A walk-through of an antibody Fv on a Clostridium PRD domain-containing protein

The surface to be covered is mostly helical, with a loop along one side. Its middle is greasy, built from isoleucine, methionine and phenylalanine side chains. Around that middle sit acidic residues, and a lysine stands at the loop edge. The target is a PRD domain-containing protein from Clostridium, and the sequence shown may be one domain of it. The binder is an antibody Fv, a heavy and a light variable domain. Nothing here has been tested at the bench: the structures and every effect on binding come from a model's predictions.

Target sequence: MNLKERIKILKDANQIDNSVEVSLLNIINMFWDNFNIKLTEKNGSMLITHLAVALERIKQGKCKTGIDEDIYKEIQQNEFYGKSVNALSKIADICNIDIPYNEQTFIIMHLCTLFQNNLWESD

Starting binder, heavy then light: VH: DVKLQESGGGLVQPGGSLKLSCAASGFTFEDAFMSWVRQTPEKRLEWVAYISVLFGSIYYPDTVKGRFTISRDNAKNTLYLQMNSLKEDTAMYYCARAVFYDGQGLGMDVWGAGTTVTVSS VL: DIQMTQSPSSLSASLGGKVTITCKASQDIGYFLAWYQHKPGKGPRLLIHYADDLAPGIPSRFSGSGSGRDYSFSISNLEPEDIATYYCLQHKRGRTFGGGTKLEIK

Residues are numbered sequentially along each chain. In the starting model, heavy F33, Y50 and L106 rest against target I71, while heavy L54 and F100 reach the greasy middle around target M109. Heavy F55 and S57 meet target E74. On the light chain, F32 lies along the target loop from T65 to D68, K92 and R93 pair with target E69, and R95 pairs with target D68. This design is the first parent, the version each new trial is built on and compared with.

With the parent as the baseline, trial 1, which combines heavy F33Y, heavy F55Y, heavy G105Q and light R95S, is predicted to lower affinity for the target sharply. The parent stays. In it, heavy F33 touches target I71, heavy F55 covers target E74, I75, N78 and Q116, and light R95 pairs with target D68. The variant gets no trustworthy pose, so its new contacts can't be read. One possible factor is that serine has no charge to offer D68.

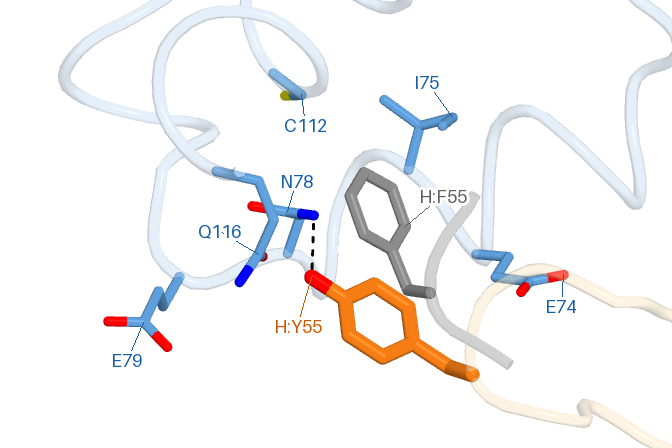
Heavy F55Y among target residues E74, I75, N78, E79, C112 and Q116, with the old side chain gray, the new one orange and the target's residues blue. Here and below, any dashes link polar atoms that lie close in one sampled model; the discussion ignores those that don't recur across predictions.

As for trial 2, heavy F55I with light K92H and light G94K, the binder is predicted to end up binding much worse, and the parent is kept. Light K92 bonds with target E69 through both its backbone and its charge, and the backbone of light G94 bonds to target D70. The model again offers no dependable placement. Histidine is mostly uncharged at neutral pH, so it may be a poorer partner for E69.

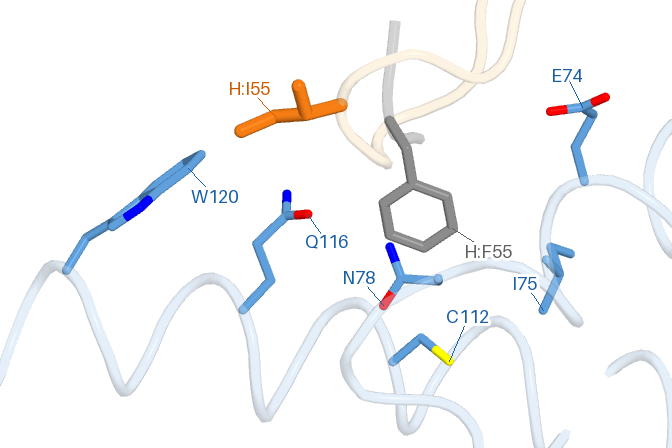
Heavy F55I beside target residues E74, I75, N78, C112, Q116 and W120.

Following trial 3, heavy G56R, heavy G103N, light H91M and light K92H, this binder is predicted to bind the target far more weakly. The parent is unchanged. Heavy G103 gives a backbone hydrogen bond to target H50, heavy G56 sits lightly against target E74, and light H91 lies near target D68. The variant's own contacts are too uncertain to describe. Two glycines gain side chains here, which may crowd a close fit.

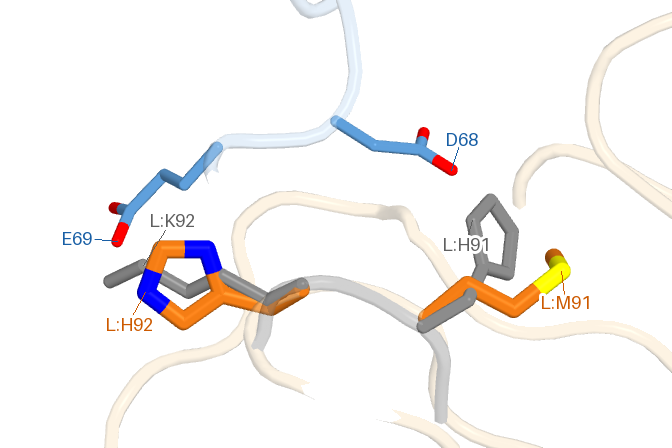
Light K92H and light H91M near target residues D68 and E69, with the variant laid onto the earlier design's pose.

In this binder, trial 4's swaps, light F32Y, light R93T and light R95T, are predicted to reduce binding greatly, so the parent remains. Light F32 lines the target loop from T65 to D68, while the two arginines pair with target E69 and D68. Where the new side chains settle is unclear. Threonine is neutral, so the likely cost is two charge pairs lost at once, though F32Y can't be cleared of blame.

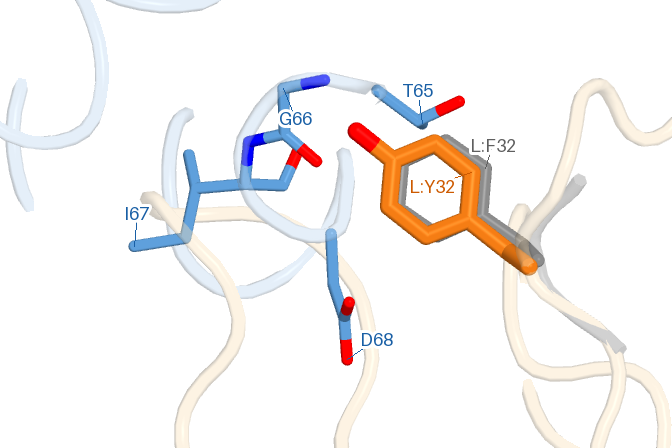
Light F32Y along target residues T65, G66, I67 and D68, with the variant laid onto the earlier design's pose.

With the parent as the baseline, trial 5, heavy L54F, heavy F55R, heavy S57R and heavy L106F, is predicted to raise affinity for the target. All four swaps carry forward into the new parent. Heavy F54 keeps its predecessor's contacts with target I75 and M109 and adds C112. Heavy R55 leaves the E74 region and lies against target W120. Heavy R57 stays by target E74 without the hydrogen bonds S57 made, and heavy F106 loses touch with target I71. Elsewhere, heavy V53 gains a backbone bond to target Q116, light R95 gains a pairing with target D70, and heavy Y59 drops its bond to D70. Phenylalanine's larger greasy surface at 54 may help, but the four swaps are not separated.

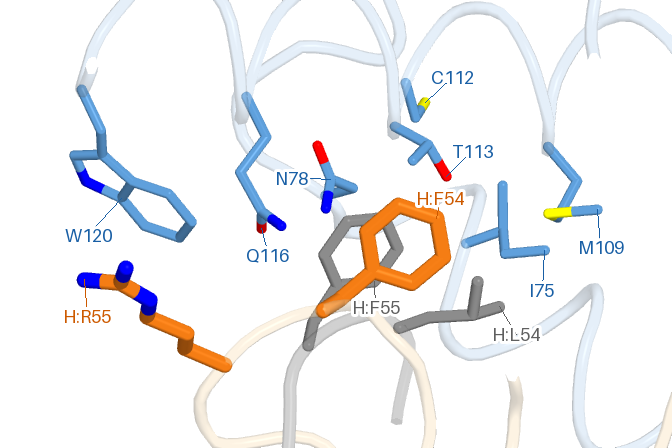
Heavy L54F and heavy F55R over target residues I75, N78, M109, C112, T113, Q116 and W120.

As for trial 6, heavy R55L, heavy F106K and light R95N, the binder is predicted to end up binding much worse, and the parent holds. Heavy R55 had been lying on target W120, heavy F106 had only slight contact with target D68, and light R95 had been pairing with target D68 and D70. No credible pose emerges. Asparagine carries no charge, so the loss of the R95 pairings is a plausible contributor.

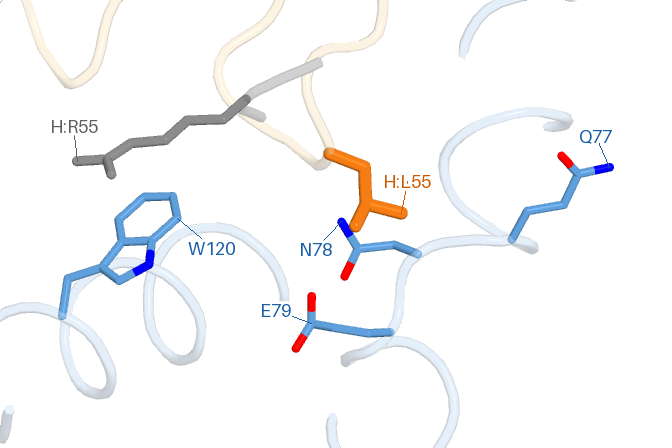
Heavy R55L near target residues Q77, N78, E79 and W120, with the variant laid onto the earlier design's pose.

Following trial 7, heavy F54I and light G94S, this binder is predicted to bind the target far more weakly, and neither swap is kept. Heavy F54 fills the space by target I75, M109 and C112, and light G94 holds its backbone bond to target D70. The new arrangement can't be resolved with confidence. Isoleucine is smaller than phenylalanine and may cover less of that greasy patch, but G94S could matter as well.

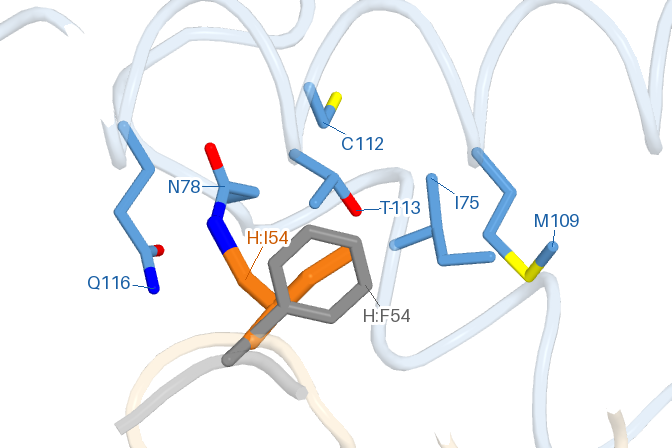
Heavy F54I near target residues I75, N78, M109, C112, T113 and Q116.

In this binder, trial 8's set, heavy G103Y, light Y31R, light F32W and light R95G, is predicted to reduce binding greatly, leaving the parent as it was. In the parent, heavy G103 bonds through its backbone to target R57, light Y31 rests on target K64, light F32 lines the loop, and light R95 pairs with target D68 and D70. The variant's contacts stay unknown. Y31R may put a positive charge near the like-charged K64, one candidate among four.

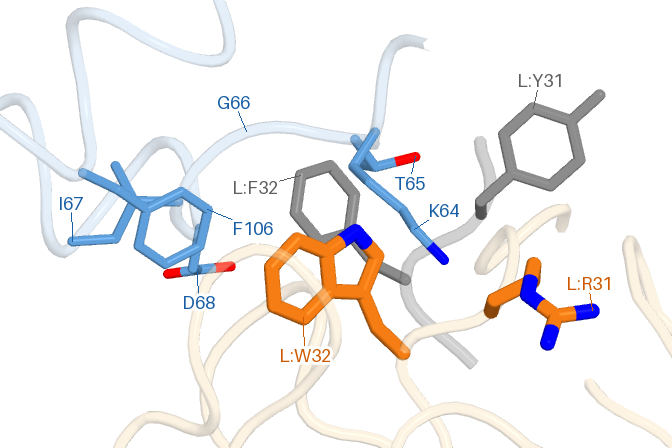
Light F32W and light Y31R near target residues K64, T65, G66, I67, D68 and F106.

With the parent as the baseline, trial 9, heavy Y50N and heavy V53I, is predicted to lower affinity for the target, so the parent stays. This time the new contacts can be read. Heavy Y50 had rested on target I71, and N50 finds no lasting partner. Heavy I53 loses the backbone bond to target Q116 and only grazes M109, T113 and Q116. Heavy Y59 gains a bond to target E74, evidently not enough to compensate. Asparagine is small and polar, a likely poor match for I71.

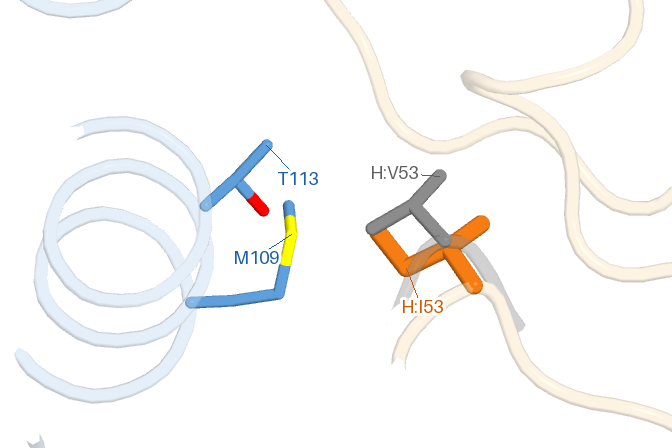
Heavy V53I near target residues M109 and T113.

As for trial 10, heavy V53Y, heavy F100I, heavy D102N and heavy G105R, the binder is predicted to end up binding much worse. The parent is retained. Its heavy F100 sits among target I67, F106 and M109, and heavy D102 touches target V53 and makes a backbone bond to target R57. The model can't place the variant reliably. Isoleucine has a shorter reach than phenylalanine, which may leave the greasy pocket less filled.

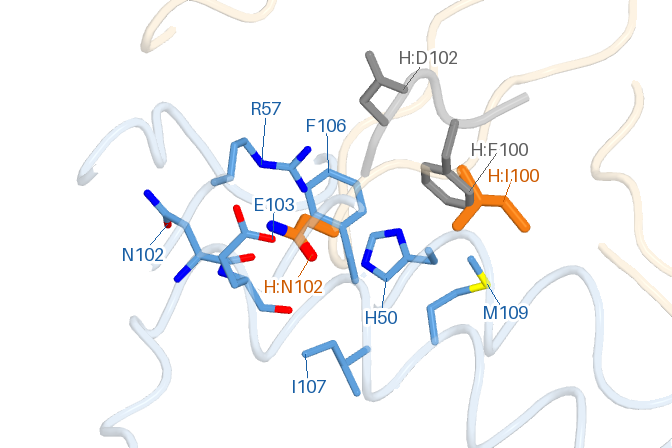
Heavy F100I and heavy D102N near target residues H50, R57, N102, E103, F106, I107 and M109, with the variant laid onto the earlier design's pose.

Following trial 11, heavy E30D, heavy A98R and heavy F100M, this binder is predicted to bind the target more strongly, and all three swaps join the parent. Position 30 has no steady contact before or after. Heavy A98 had none either, but R98 forms a salt bridge with target D68. Heavy M100 keeps the contacts with target I67, F106 and M109 and adds a backbone bond to H110. The new pairing of opposite charges at 98 is a likely help, though it is not tested alone.

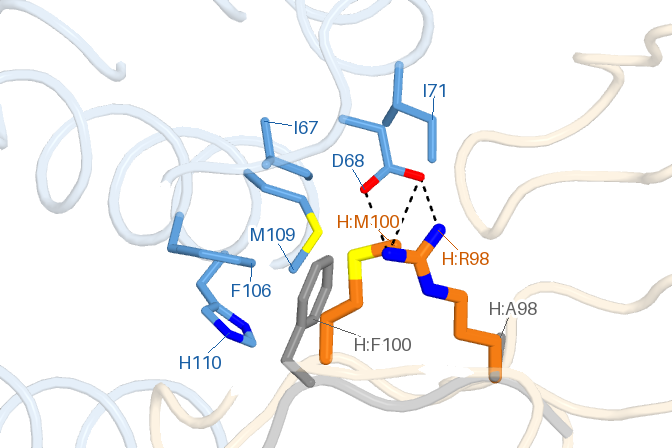
Heavy F100M and heavy A98R near target residues I67, D68, I71, F106, M109 and H110.

In this binder, trial 12's pair, heavy D102S and light R93K, is predicted to reduce binding, and the parent stands. Heavy D102 had light contact with target H50, V53 and R57, and S102 manages only a little with T49 and V53. Light R93 had paired with target E69, whereas K93 ends up near target K73. Two positive charges close together repel, a probable part of the loss.

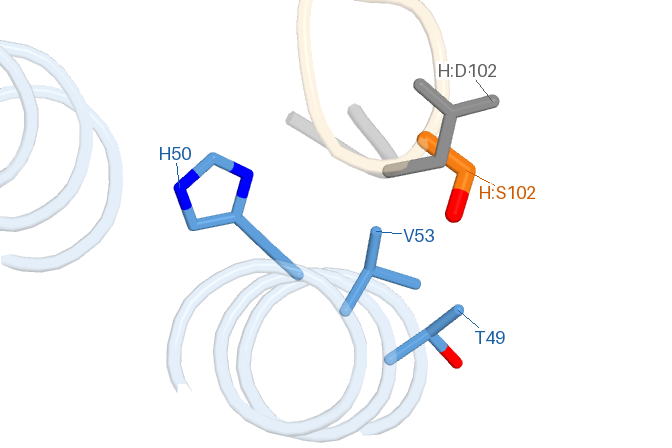
Heavy D102S near target residues T49, H50 and V53.

With the parent as the baseline, trial 13, heavy R55I, light Y31Q and light Y50W, is predicted to lower affinity for the target; none of the three is kept. Heavy I55 still lies on target W120, and light W50 keeps target T65 while adding F106. Light Q31, however, has less contact with T65 than Y31 did, and light K92 loses its salt bridge with target E69. Glutamine lacks tyrosine's ring, which may explain the thinner contact, but the contacts don't settle which swap costs most.

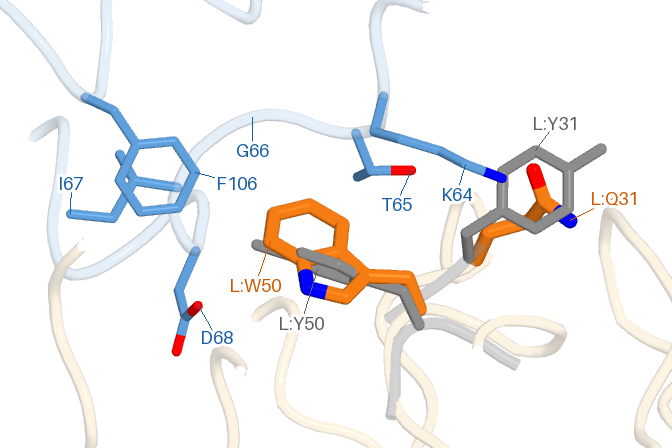
Light Y50W and light Y31Q near target residues K64, T65, G66, I67, D68 and F106.

As for trial 14, heavy R55F and heavy R98S, the binder is predicted to end up binding much worse, so the parent is unchanged. Heavy R55 had lain on target W120 and heavy R98 had paired with target D68; F55 and S98 both lack a steady partner. Serine can't replace the charge facing D68, a likely share of the damage.

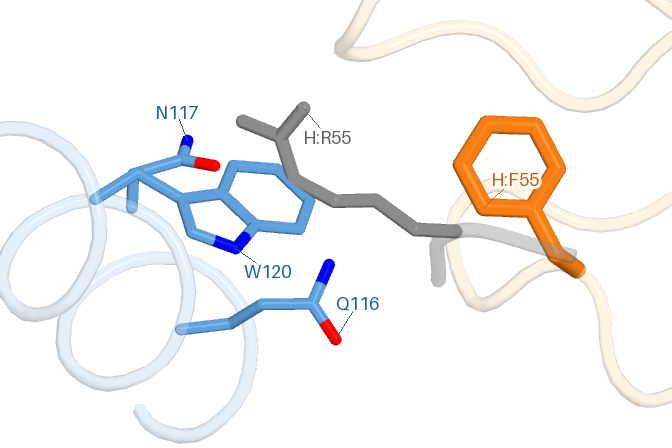
Heavy R55F near target residues Q116, N117 and W120.

Following trial 15, heavy G105L and light F32R, this binder is predicted to bind the target more strongly, and both swaps are carried forward. Heavy G105 had no steady contact, while L105 covers target I67 and M109. Light R32 trades F32's broad contact for side-chain hydrogen bonds to the backbone of target G66 and I67, still resting on I67. Heavy M100 shifts from target F106 to H110, light G30 gains a backbone bond to T65, and light K92 loses its salt bridge with E69. Leucine's greasy side chain suits I67 and M109, which probably helps.

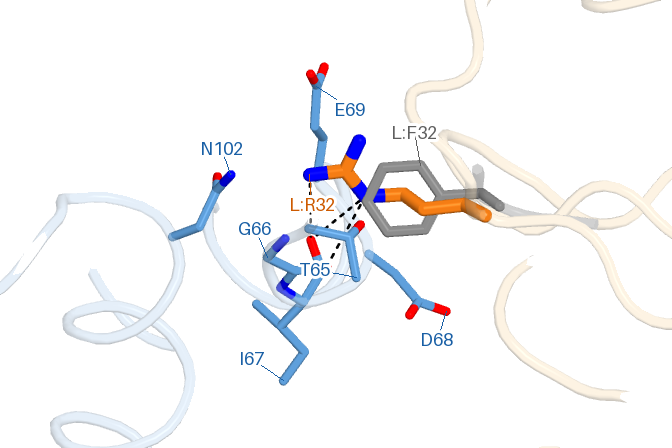
Light F32R near target residues T65, G66, I67, D68, E69 and N102.

The design from trial 15 is the overall best, predicted to bind far more strongly than the start. It carries heavy E30D, L54F, F55R, S57R, A98R, F100M, G105L and L106F, and light F32R. In its final model, heavy R55 forms a salt bridge with target E79.

Final binder, heavy then light: VH: DVKLQESGGGLVQPGGSLKLSCAASGFTFDDAFMSWVRQTPEKRLEWVAYISVFRGRIYYPDTVKGRFTISRDNAKNTLYLQMNSLKEDTAMYYCARRVMYDGQLFGMDVWGAGTTVTVSS VL: DIQMTQSPSSLSASLGGKVTITCKASQDIGYRLAWYQHKPGKGPRLLIHYADDLAPGIPSRFSGSGSGRDYSFSISNLEPEDIATYYCLQHKRGRTFGGGTKLEIK

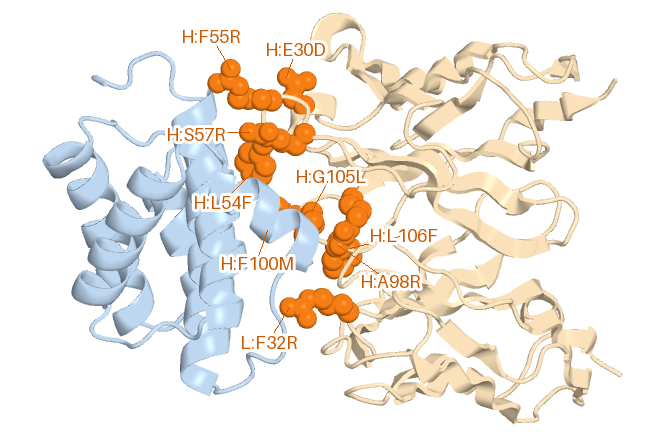
The whole final complex, with the target pale blue, the binder pale orange and the side chains that differ from the start shown as orange spheres.

What does this target want from a binder? The predictions favor greasy side chains over its middle: phenylalanine at heavy 54, methionine at heavy 100 and leucine at heavy 105, around target I67, I75 and M109. Isoleucine at 54 or 100 appears only in losing groups, as do glutamine and arginine at 105. Heavy Y50 is best left aromatic against target I71. The acidic rim calls for positive charge: heavy R98 and light R95 facing target D68, and light K92 and R93 near E69. Every neutral replacement tried at light 95 falls in a group that does much worse. Heavy 55 favors arginine, since tyrosine, isoleucine, leucine and a return to phenylalanine all sit in losing groups. At light 32, arginine is favored over tyrosine or tryptophan. Side chains at heavy G103 and light G94, whose backbones bond to the target, are best avoided. Nearly all of this rests on swaps made together, so each position remains a strong suspect rather than a proven cause.